# Nanobody design against a carboxymuconolactone decarboxylase family protein

The target was a carboxymuconolactone decarboxylase family protein from Actinomycetes.

Target sequence (possibly a single domain): MRPRPGAAFNRWVGTDQQESSLPAAVREVVILTVGAAWGAAYELYAHTAVARSVGLGEDAVRALRDGTAARVLTGDELVVHRFVDELVRTHRVTDDTYAAAEAALGRDGVLDTVHLTGMYLSVSALLNAFEIPAPDGP

Starting nanobody, numbered sequentially along the chain: EVQLVESGGGLVQAGGSLRLSCAASGSISSIRITGWYRQAPGKQRVVVASIDNDGDTWYSNSVKGRFTISRDNAKNTVYLQMNSLKPEDTAVYYCWLIDITYSFYWGQGTQVTVSS

This is the structural model for those sequences.
């Protein structure tokens, strides 16, 4: 039985975590890029912890949170960050940005990136619509 | 399906205290974050306190230092201890919960009235 949209969404998130072609650190770059673009405080808080646990460097995490990641990230992480940032901000991806992502990740990696972006747009919308805060740290 | 039921509201004089409870029942997945919001007549709802699954808390500036949120995981219950109550704390208080599946639940609310 399919009782609620939340249950279907959870199965989608679980499938992505188990079967995605993206390395764990690249996945966290996608998630933090979306969260920063939407100002989703709780998402940024929760995924900062996950990003550290999968070895994304502290400079990269800070830069993703404060919007300066393009100066810090390199390699596949930079390529993915630019793809997601462009997609989320402009709602389109230019030919050059798409070509770089396909070259770095392959066709399946681009598709996985797009789906993960959509998942965390949904999460960001929930958190922001209900104004869910991050835990306090003065 | 999760159901949230608030209790503990009522009428209290300024300077008094109340403790709100929010009992969660049903098939409860792991909680990501839970808390309370309030809505006074004619006003927008505002989040007043939250607590996540690591026990980390947040309080709005209007209640910080006066309200304390806590959980009892054995009872699937969240509490809001409200001390030093002021007339501006008068509102309907709703508990809310976001679980690991990002499902959002809220209760029917409990009225808190603080008289001068």
């Amino acid at each position: 039985m399919r009782p609620r949209p939340g249950a279907a969404f959870n199965r989608w998130v679980g499938t992505d975590q188990q079967e995605s072609s993206l390395p764990a650190a690249v996945r966290e770059v996608v998630i933090l890029t979306v969260g920063a673009a939407w100002g989703a405080a709780y998402e940024l808080y929760a995924h900062t912890a996950v990003a550290r646990s999968v070895g994304l460097g502290e400079d990269a995490v800070r830069a993703l949170r404060d919007g300066t990641a393009a100066r810090v990230l390199t390699g596949d992480e930079l390529v993915v960050h630019r793809f997601v940032d462009e997609l989320v901000r402009t709602h389109r991806v230019t030919d050059d940005t798409y070509a770089a992502a396909e070259a770095a990740l392959g066709r399946d990696g681009v598709l996985d990136t797009v789906h993960l972006t959509g998942m965390y747009l949904s999460v960001s919308a929930l958190l922001n619509a209900f104004e869910i805060p991050a835990p306090d740290g003065p | 399906e999760v159901q949230l039921v608030e209790s503990g509201g009522g009428l209290v004089q300024a300077g008094g205290s109340l403790r709100l409870s929010c009992a969660a029942s049903g098939s409860i997945s792991s909680i990501r974050i839970t808390g309370w919001y309030r809505q006074a007549p004619g006003k927008q709802r505002v989040v007043v306190a939250s607590i996540d699954n690591d026990g980390d808390t947040w309080y709005s500036n209007s209640v910080k230092g006066r309200f304390t949120i806590s959980r009892d995981n054995a009872k699937n219950t969240v509490y809001l201890q409200m001390n030093s109550l002021k007339p501006e704390d008068t509102a309907v208080y709703y508990c809310w919960l976001i679980d690991i599946t990002y499902s959002f639940y809220w209760g029917q609310g409990t009225q808190v009235t603080v008289s001068s």

However plausible they seem, all structures and binding effects described here were computed, and none was measured.

## 1. p.Asp52Lys and p.Tyr59His

Both substitutions fell in the binder's CDR2, where Asp52 hydrogen-bonded to target Tyr45 and the backbone of Tyr59 to target Asp136. The pair's predicted affinity was greatly diminished versus the starting design, which remained the incumbent.

No reliable binding mode emerged. Lysine is longer than aspartate and cannot accept a hydrogen bond from a tyrosine hydroxyl, which may explain the loss, though the histidine could also have contributed.

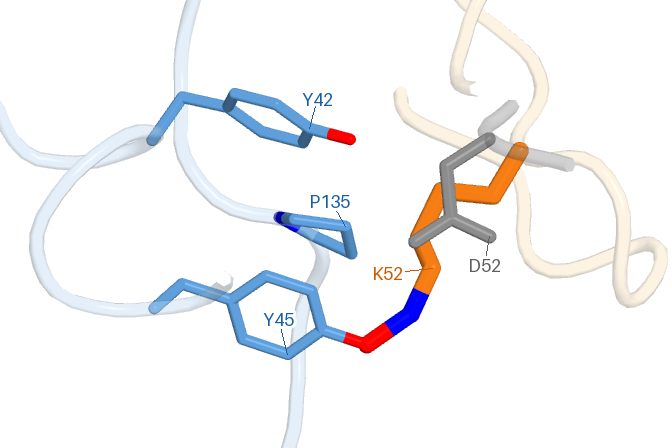
Close-up of p.Asp52Lys near target Tyr42, Tyr45 and Pro135, with the old side chain gray, the new one orange and target residues blue. Dashes in these pictures mark polar contacts in a single prediction; only those that persist from model to model count as bonds in the text.

## 2. p.Arg32Ile and p.Asp52Ser

Arg32 in CDR1 only grazed target Tyr42, while Asp52 held its hydrogen bond to target Tyr45. Following these substitutions, the binder was predicted to bind more weakly, and the incumbent stayed.

Ile32 packed against target Tyr42 and bonded to it through its own backbone, but Ser52 merely brushed target Tyr42, Tyr45 and Pro135. Serine was probably too short to replace the carboxylate, a loss the new CDR1 contacts apparently did not offset.

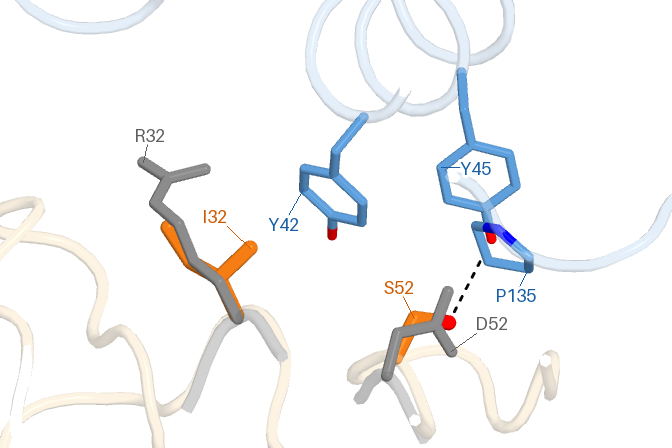
Close-up of p.Asp52Ser and p.Arg32Ile with target Tyr42, Tyr45 and Pro135.

## 3. p.Ser50Lys and p.Ile98Asn

Ser50 in CDR2 lay at the edge of target Pro133, and Ile98 in CDR3 rested on target Leu126 and Ile132. Computed affinity following the substitutions turned out far lower, so neither was kept.

The variant could not be placed on the target with confidence. Either a long, charged lysine or a polar asparagine could have disrupted packing against this nonpolar surface.

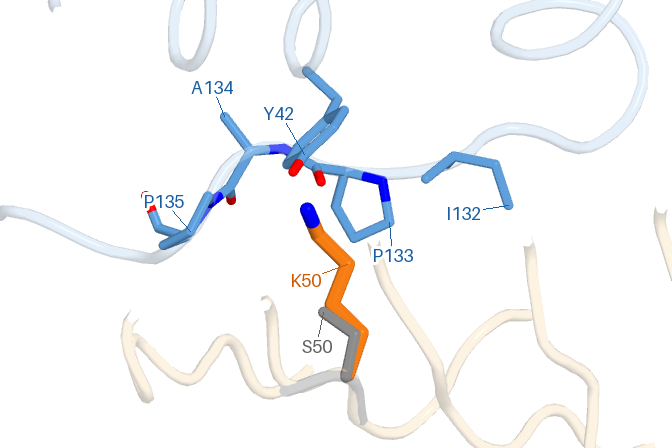
Close-up of p.Ser50Lys, overlaid on the earlier design's pose, with target Tyr42 and Ile132 through Pro135.

## 4. p.Ser30Gly and p.Trp58Tyr

Ser30 in CDR1 had no lasting target contact, whereas Trp58 in CDR2 lay along the target loop from Pro133 to Asp136. Given these substitutions, the model expected improved binding, and the variant became the incumbent.

Gly30 also stayed clear of the target, and Tyr58 packed only on target Pro133. Elsewhere, binder Tyr37 gained a hydrogen bond to the backbone of target Phe130, and binder Asp52 now bonded to and packed against target Tyr42. A smaller ring or a more flexible CDR1 may have let the binder settle differently.

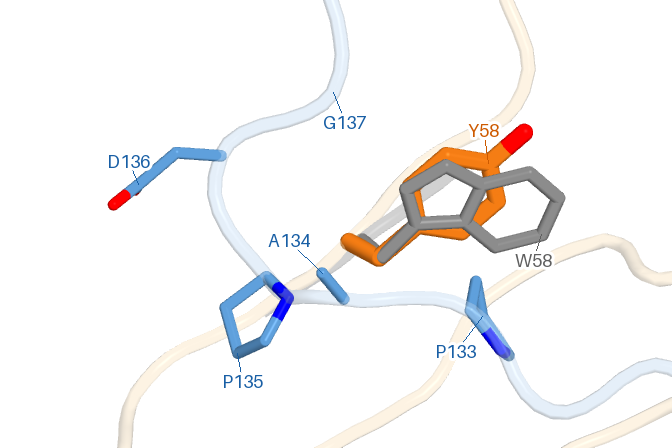
Close-up of p.Trp58Tyr with target Pro133 through Gly137.

## 5. p.Asp52Glu and p.Phe104Gln

In the incumbent, Asp52 engaged target Tyr42, and Phe104 in CDR3 leaned on target Phe130. The pair's modelled affinity was sharply diminished versus the incumbent, and both substitutions were dropped.

No dependable complex was found. Glutamate kept the charge but extended its reach, while glutamine replaced an aromatic ring with a polar amide. Either could have spoiled the fit.

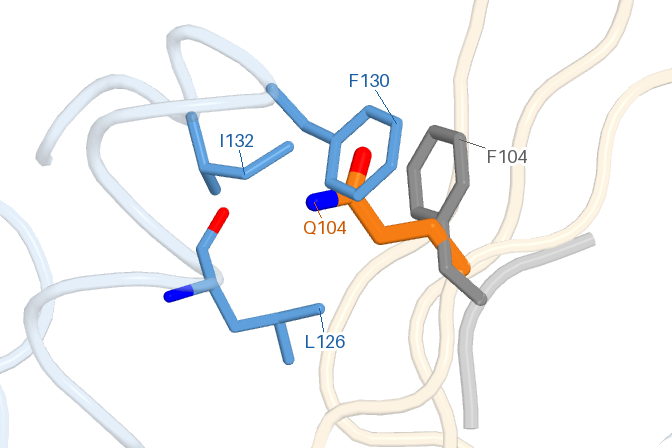
Close-up of p.Phe104Gln, overlaid on the earlier design's pose, with target Leu126, Phe130 and Ile132.

## 6. p.Ser103Thr and p.Phe104Tyr

In CDR3, Ser103 skimmed target Gly6 and Phe104 packed against target Phe130. Following these substitutions, the binder was predicted to bind about as strongly as before, and the incumbent was retained.

Both new residues kept those contacts, suggesting that position 104 tolerated a hydroxyl as long as the ring remained. Binder Arg45 gained a hydrogen bond to the backbone of target Ala129, and binder Tyr58 reached target Pro135. Binder Tyr37 lost its bond to target Phe130, perhaps cancelling those gains.

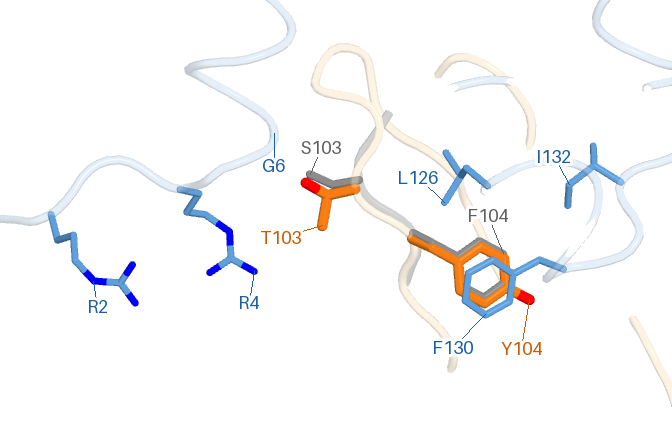
Close-up of p.Phe104Tyr and p.Ser103Thr with target Arg2, Arg4, Gly6, Leu126, Phe130 and Ile132.

## 7. p.Arg32Ile and p.Ser103Arg

Binder Arg32 and Ser103 made only glancing contacts, with target Tyr42 and Gly6 respectively. Predicted affinity following the substitutions turned out much lower, leaving the incumbent in place.

The binding mode became uncertain. Ile32 had been compatible with a defined complex in variant 2, so suspicion fell more on Arg103, which would bring bulk and positive charge near the target's arginine-bearing N terminus. It was not tested alone.

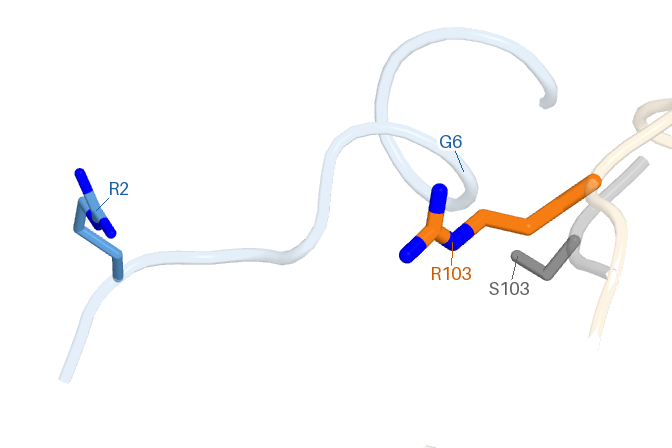
Close-up of p.Ser103Arg with target Arg2 and Gly6.

## 8. p.Ile100Leu and p.Tyr105Phe

In CDR3, Ile100 lightly touched target Asn10 and Tyr105 packed on target Met1. Given these substitutions, the model expected essentially unaltered binding, and they were not carried forward.

Leu100 remained at the margin of target Asn10, while Phe105 rested on target Pro3 instead. Conservative changes at these peripheral positions seemed to matter little.

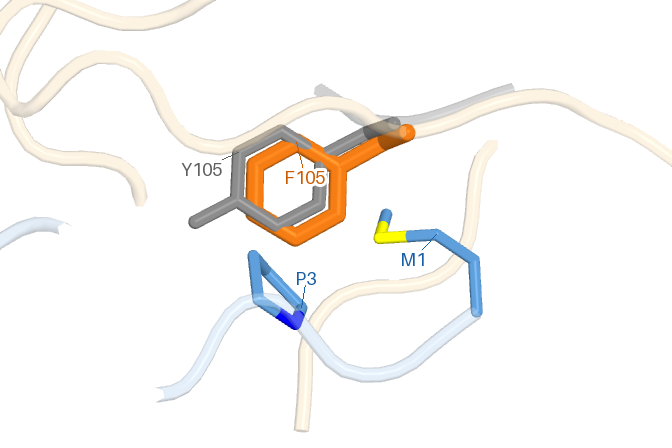
Close-up of p.Tyr105Phe with target Met1 and Pro3.

## 9. p.Asp52Ile and p.Tyr102Leu

Binder Asp52 bonded to and packed on target Tyr42, and Tyr102 in CDR3 sat against the target's helical residues Phe9, Val123 and Leu126. The pair's predicted affinity fell far below that of the incumbent, which stayed.

No convincing complex formed in the model. Isoleucine could not supply the side-chain hydrogen bond, and leucine offered less surface than an aromatic ring. The two effects could not be separated.

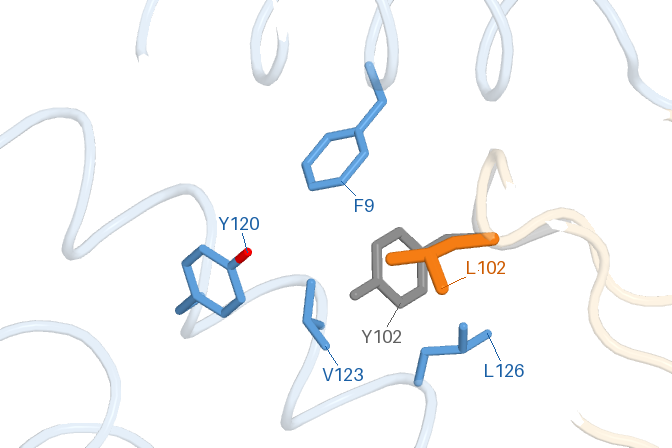
Close-up of p.Tyr102Leu, overlaid on the earlier design's pose, with target Phe9, Tyr120, Val123 and Leu126.

## 10. p.Trp96Leu and p.Ile100Thr

In CDR3, Trp96 packed against target Ile132 and Ile100 grazed target Asn10. Following these substitutions, the binder was expected to bind far more weakly, and both were discarded.

Leu96 scarcely reached target Ile132, and Thr100 had no persistent contact. Binder Phe104 gained packing on target Ile132, but binder Ile33, Ile98 and Tyr102 lost theirs on target Ile132, Leu126 and Phe9, respectively. The large indole may have supported this whole hydrophobic cluster, although a role for Thr100 could not be excluded.

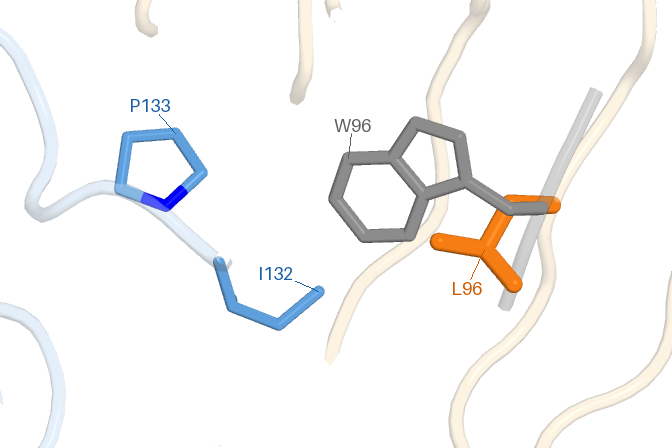
Close-up of p.Trp96Leu with target Ile132 and Pro133.

## 11. p.Asp52Glu and p.Phe104Val

Binder Asp52 hydrogen-bonded to target Tyr42, and binder Phe104 lay against target Phe130. Modelled affinity following the substitutions turned out far lower, and the incumbent held.

The variant had no well-defined placement. Valine was hydrophobic but probably too short to stand in for the ring. As in variant 5, the accompanying glutamate left the cause ambiguous.

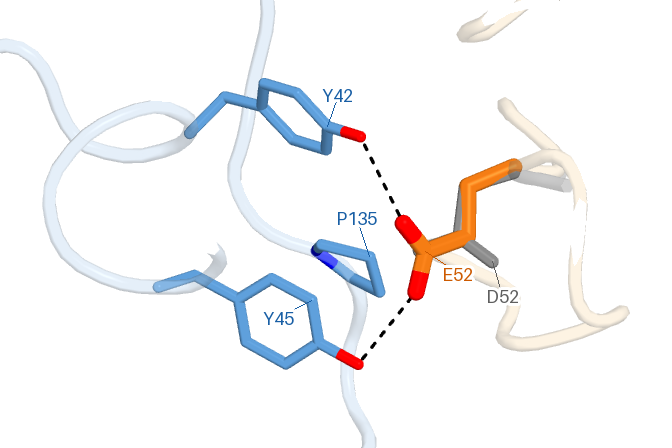
Close-up of p.Asp52Glu with target Tyr42, Tyr45 and Pro135.

## 12. p.Phe104Asn

This substitution changed only the CDR3 ring that packed on target Phe130. Given asparagine there, the model expected greatly diminished binding, so Phe104 stayed.

A trustworthy binding mode was again absent, this time traceable to one position. Together with the tolerated tyrosine and the poor glutamine and valine variants, this suggested that position 104 needed an aromatic side chain.

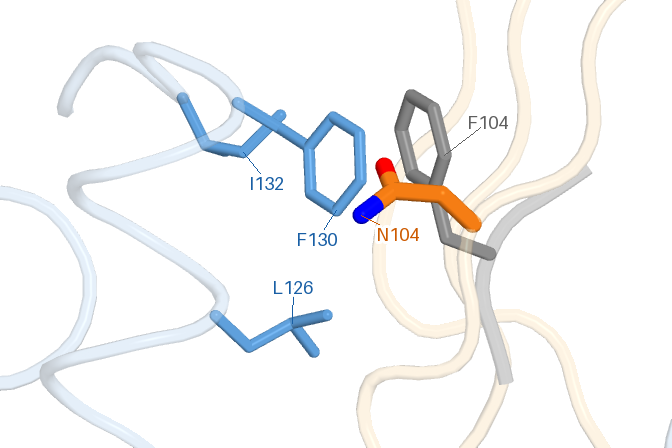
Close-up of p.Phe104Asn, overlaid on the earlier design's pose, with target Leu126, Phe130 and Ile132.

## 13. p.Thr101Pro

Thr101 in CDR3 packed against target Gly6 and Asn10. With proline in its place, predicted affinity improved over the incumbent, and this variant took over.

Pro101 packed on target Asn10 and Val13. Binder Arg32 gained packing on target Tyr42, and binder Val47 on target Glu131. Binder Asp52 left target Tyr42 to bond with Tyr45 again, while binder Ile98 lost target Leu126. Proline restricts the backbone, so it may have held CDR3 in a favorable shape while presenting a nonpolar ring to the target helix.

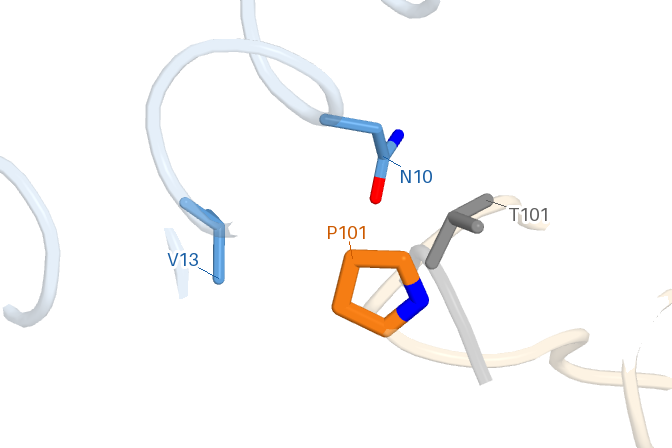
Close-up of p.Thr101Pro, with the old binder overlaid on the new pose, beside target Asn10 and Val13.

## 14. p.Tyr59Arg and p.Tyr102Trp

Binder Tyr59 bonded through its backbone to target Asp136. Binder Tyr102 now made a backbone hydrogen bond to target Asn10 and packed on target Tyr120 and Val123. Following these substitutions, the binder was predicted to bind more strongly, and the variant became the incumbent.

Both backbone bonds survived. Trp102 kept the earlier packing, added target Val13, Tyr42 and Leu127, and hydrogen-bonded to target Tyr120. The larger indole plausibly filled the space between the helices better. Arg59 showed no new contact, but its charge near target Asp136 may also have helped.

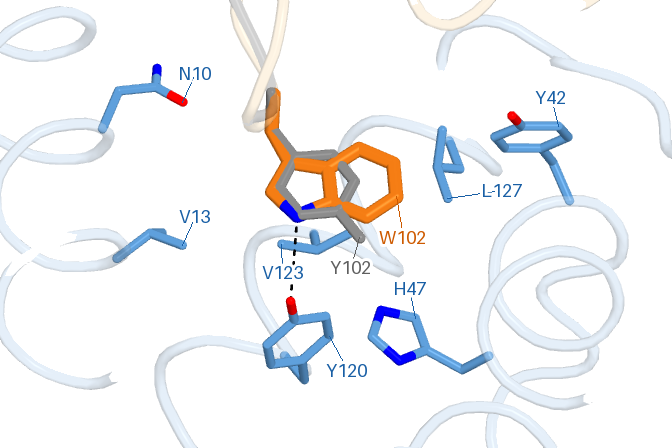
Close-up of p.Tyr102Trp with target Asn10, Val13, Tyr42, His47, Tyr120, Val123 and Leu127.

## 15. p.Asp56Gly and p.Trp102Tyr

Asp56 in CDR2 hydrogen-bonded to target Tyr45 and packed on target Pro135, while binder Trp102 sat among the target helices. Computed affinity following the substitutions turned out lower, and neither was adopted.

Gly56 lost the hydrogen bond and only brushed target Pro135. Tyr102 returned to its narrower set of contacts with target Asn10, Tyr120 and Val123. This fitted a preference for tryptophan, though removing the aspartate could also have accounted for the decline.

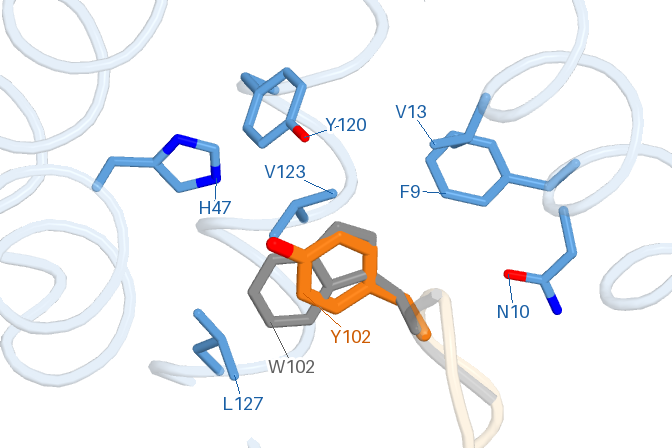
Close-up of p.Trp102Tyr with target Phe9, Asn10, Val13, His47, Tyr120, Val123 and Leu127.

## Best design

Variant 14 was the best overall, carrying p.Ser30Gly, p.Trp58Tyr, p.Tyr59Arg, p.Thr101Pro and p.Tyr102Trp. Its predicted binding was far better than that of the starting design, and its interface was modelled with confidence.

Final sequence: EVQLVESGGGLVQAGGSLRLSCAASGSISGIRITGWYRQAPGKQRVVVASIDNDGDTYRSNSVKGRFTISRDNAKNTVYLQMNSLKPEDTAVYYCWLIDIPWSFYWGQGTQVTVSS

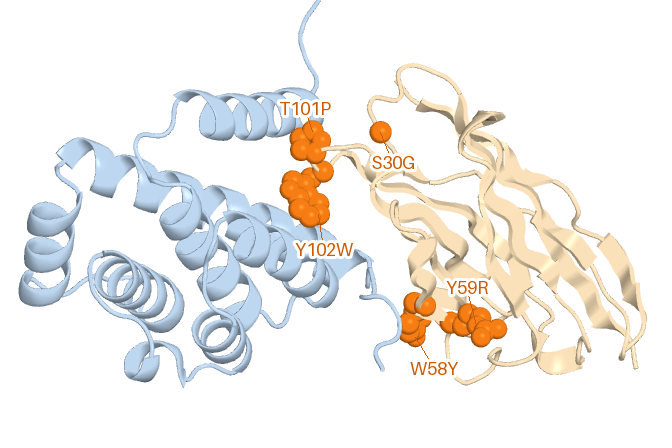
The whole final complex, with the target pale blue, the binder pale orange and side chains that differ from the start as orange spheres.

## What the target wants from a binder

The predictions favored large aromatic side chains in CDR3: Trp102 among target Val13, Tyr42, Tyr120, Val123 and Leu127, phenylalanine or tyrosine at 104 against target Phe130, and Trp96 on target Ile132 and Pro133. Binder Ile33 and Ile98 completed the packing on target Ile132, and framework Tyr37, Val47 and Trp106 met target residues Phe130, Glu131 and Pro133. Only Pro101 and the ring at 104 were supported by single substitutions.

In CDR2, the predictions favored aspartates at 52 and 56 bonding to target Tyr45, with Tyr58 against target Pro133 and Pro135. Target Asp136 was held by the backbones of binder residues 57 and 59 and by a salt bridge from binder Lys64.

The changes to avoid, as predicted, began with loss of the ring at binder position 104. Paired substitutions also argued against replacing Asp52 or Asp56, shrinking Trp96 or the ring at 102, making 98 polar, and putting long, positively charged side chains at 50 or 103.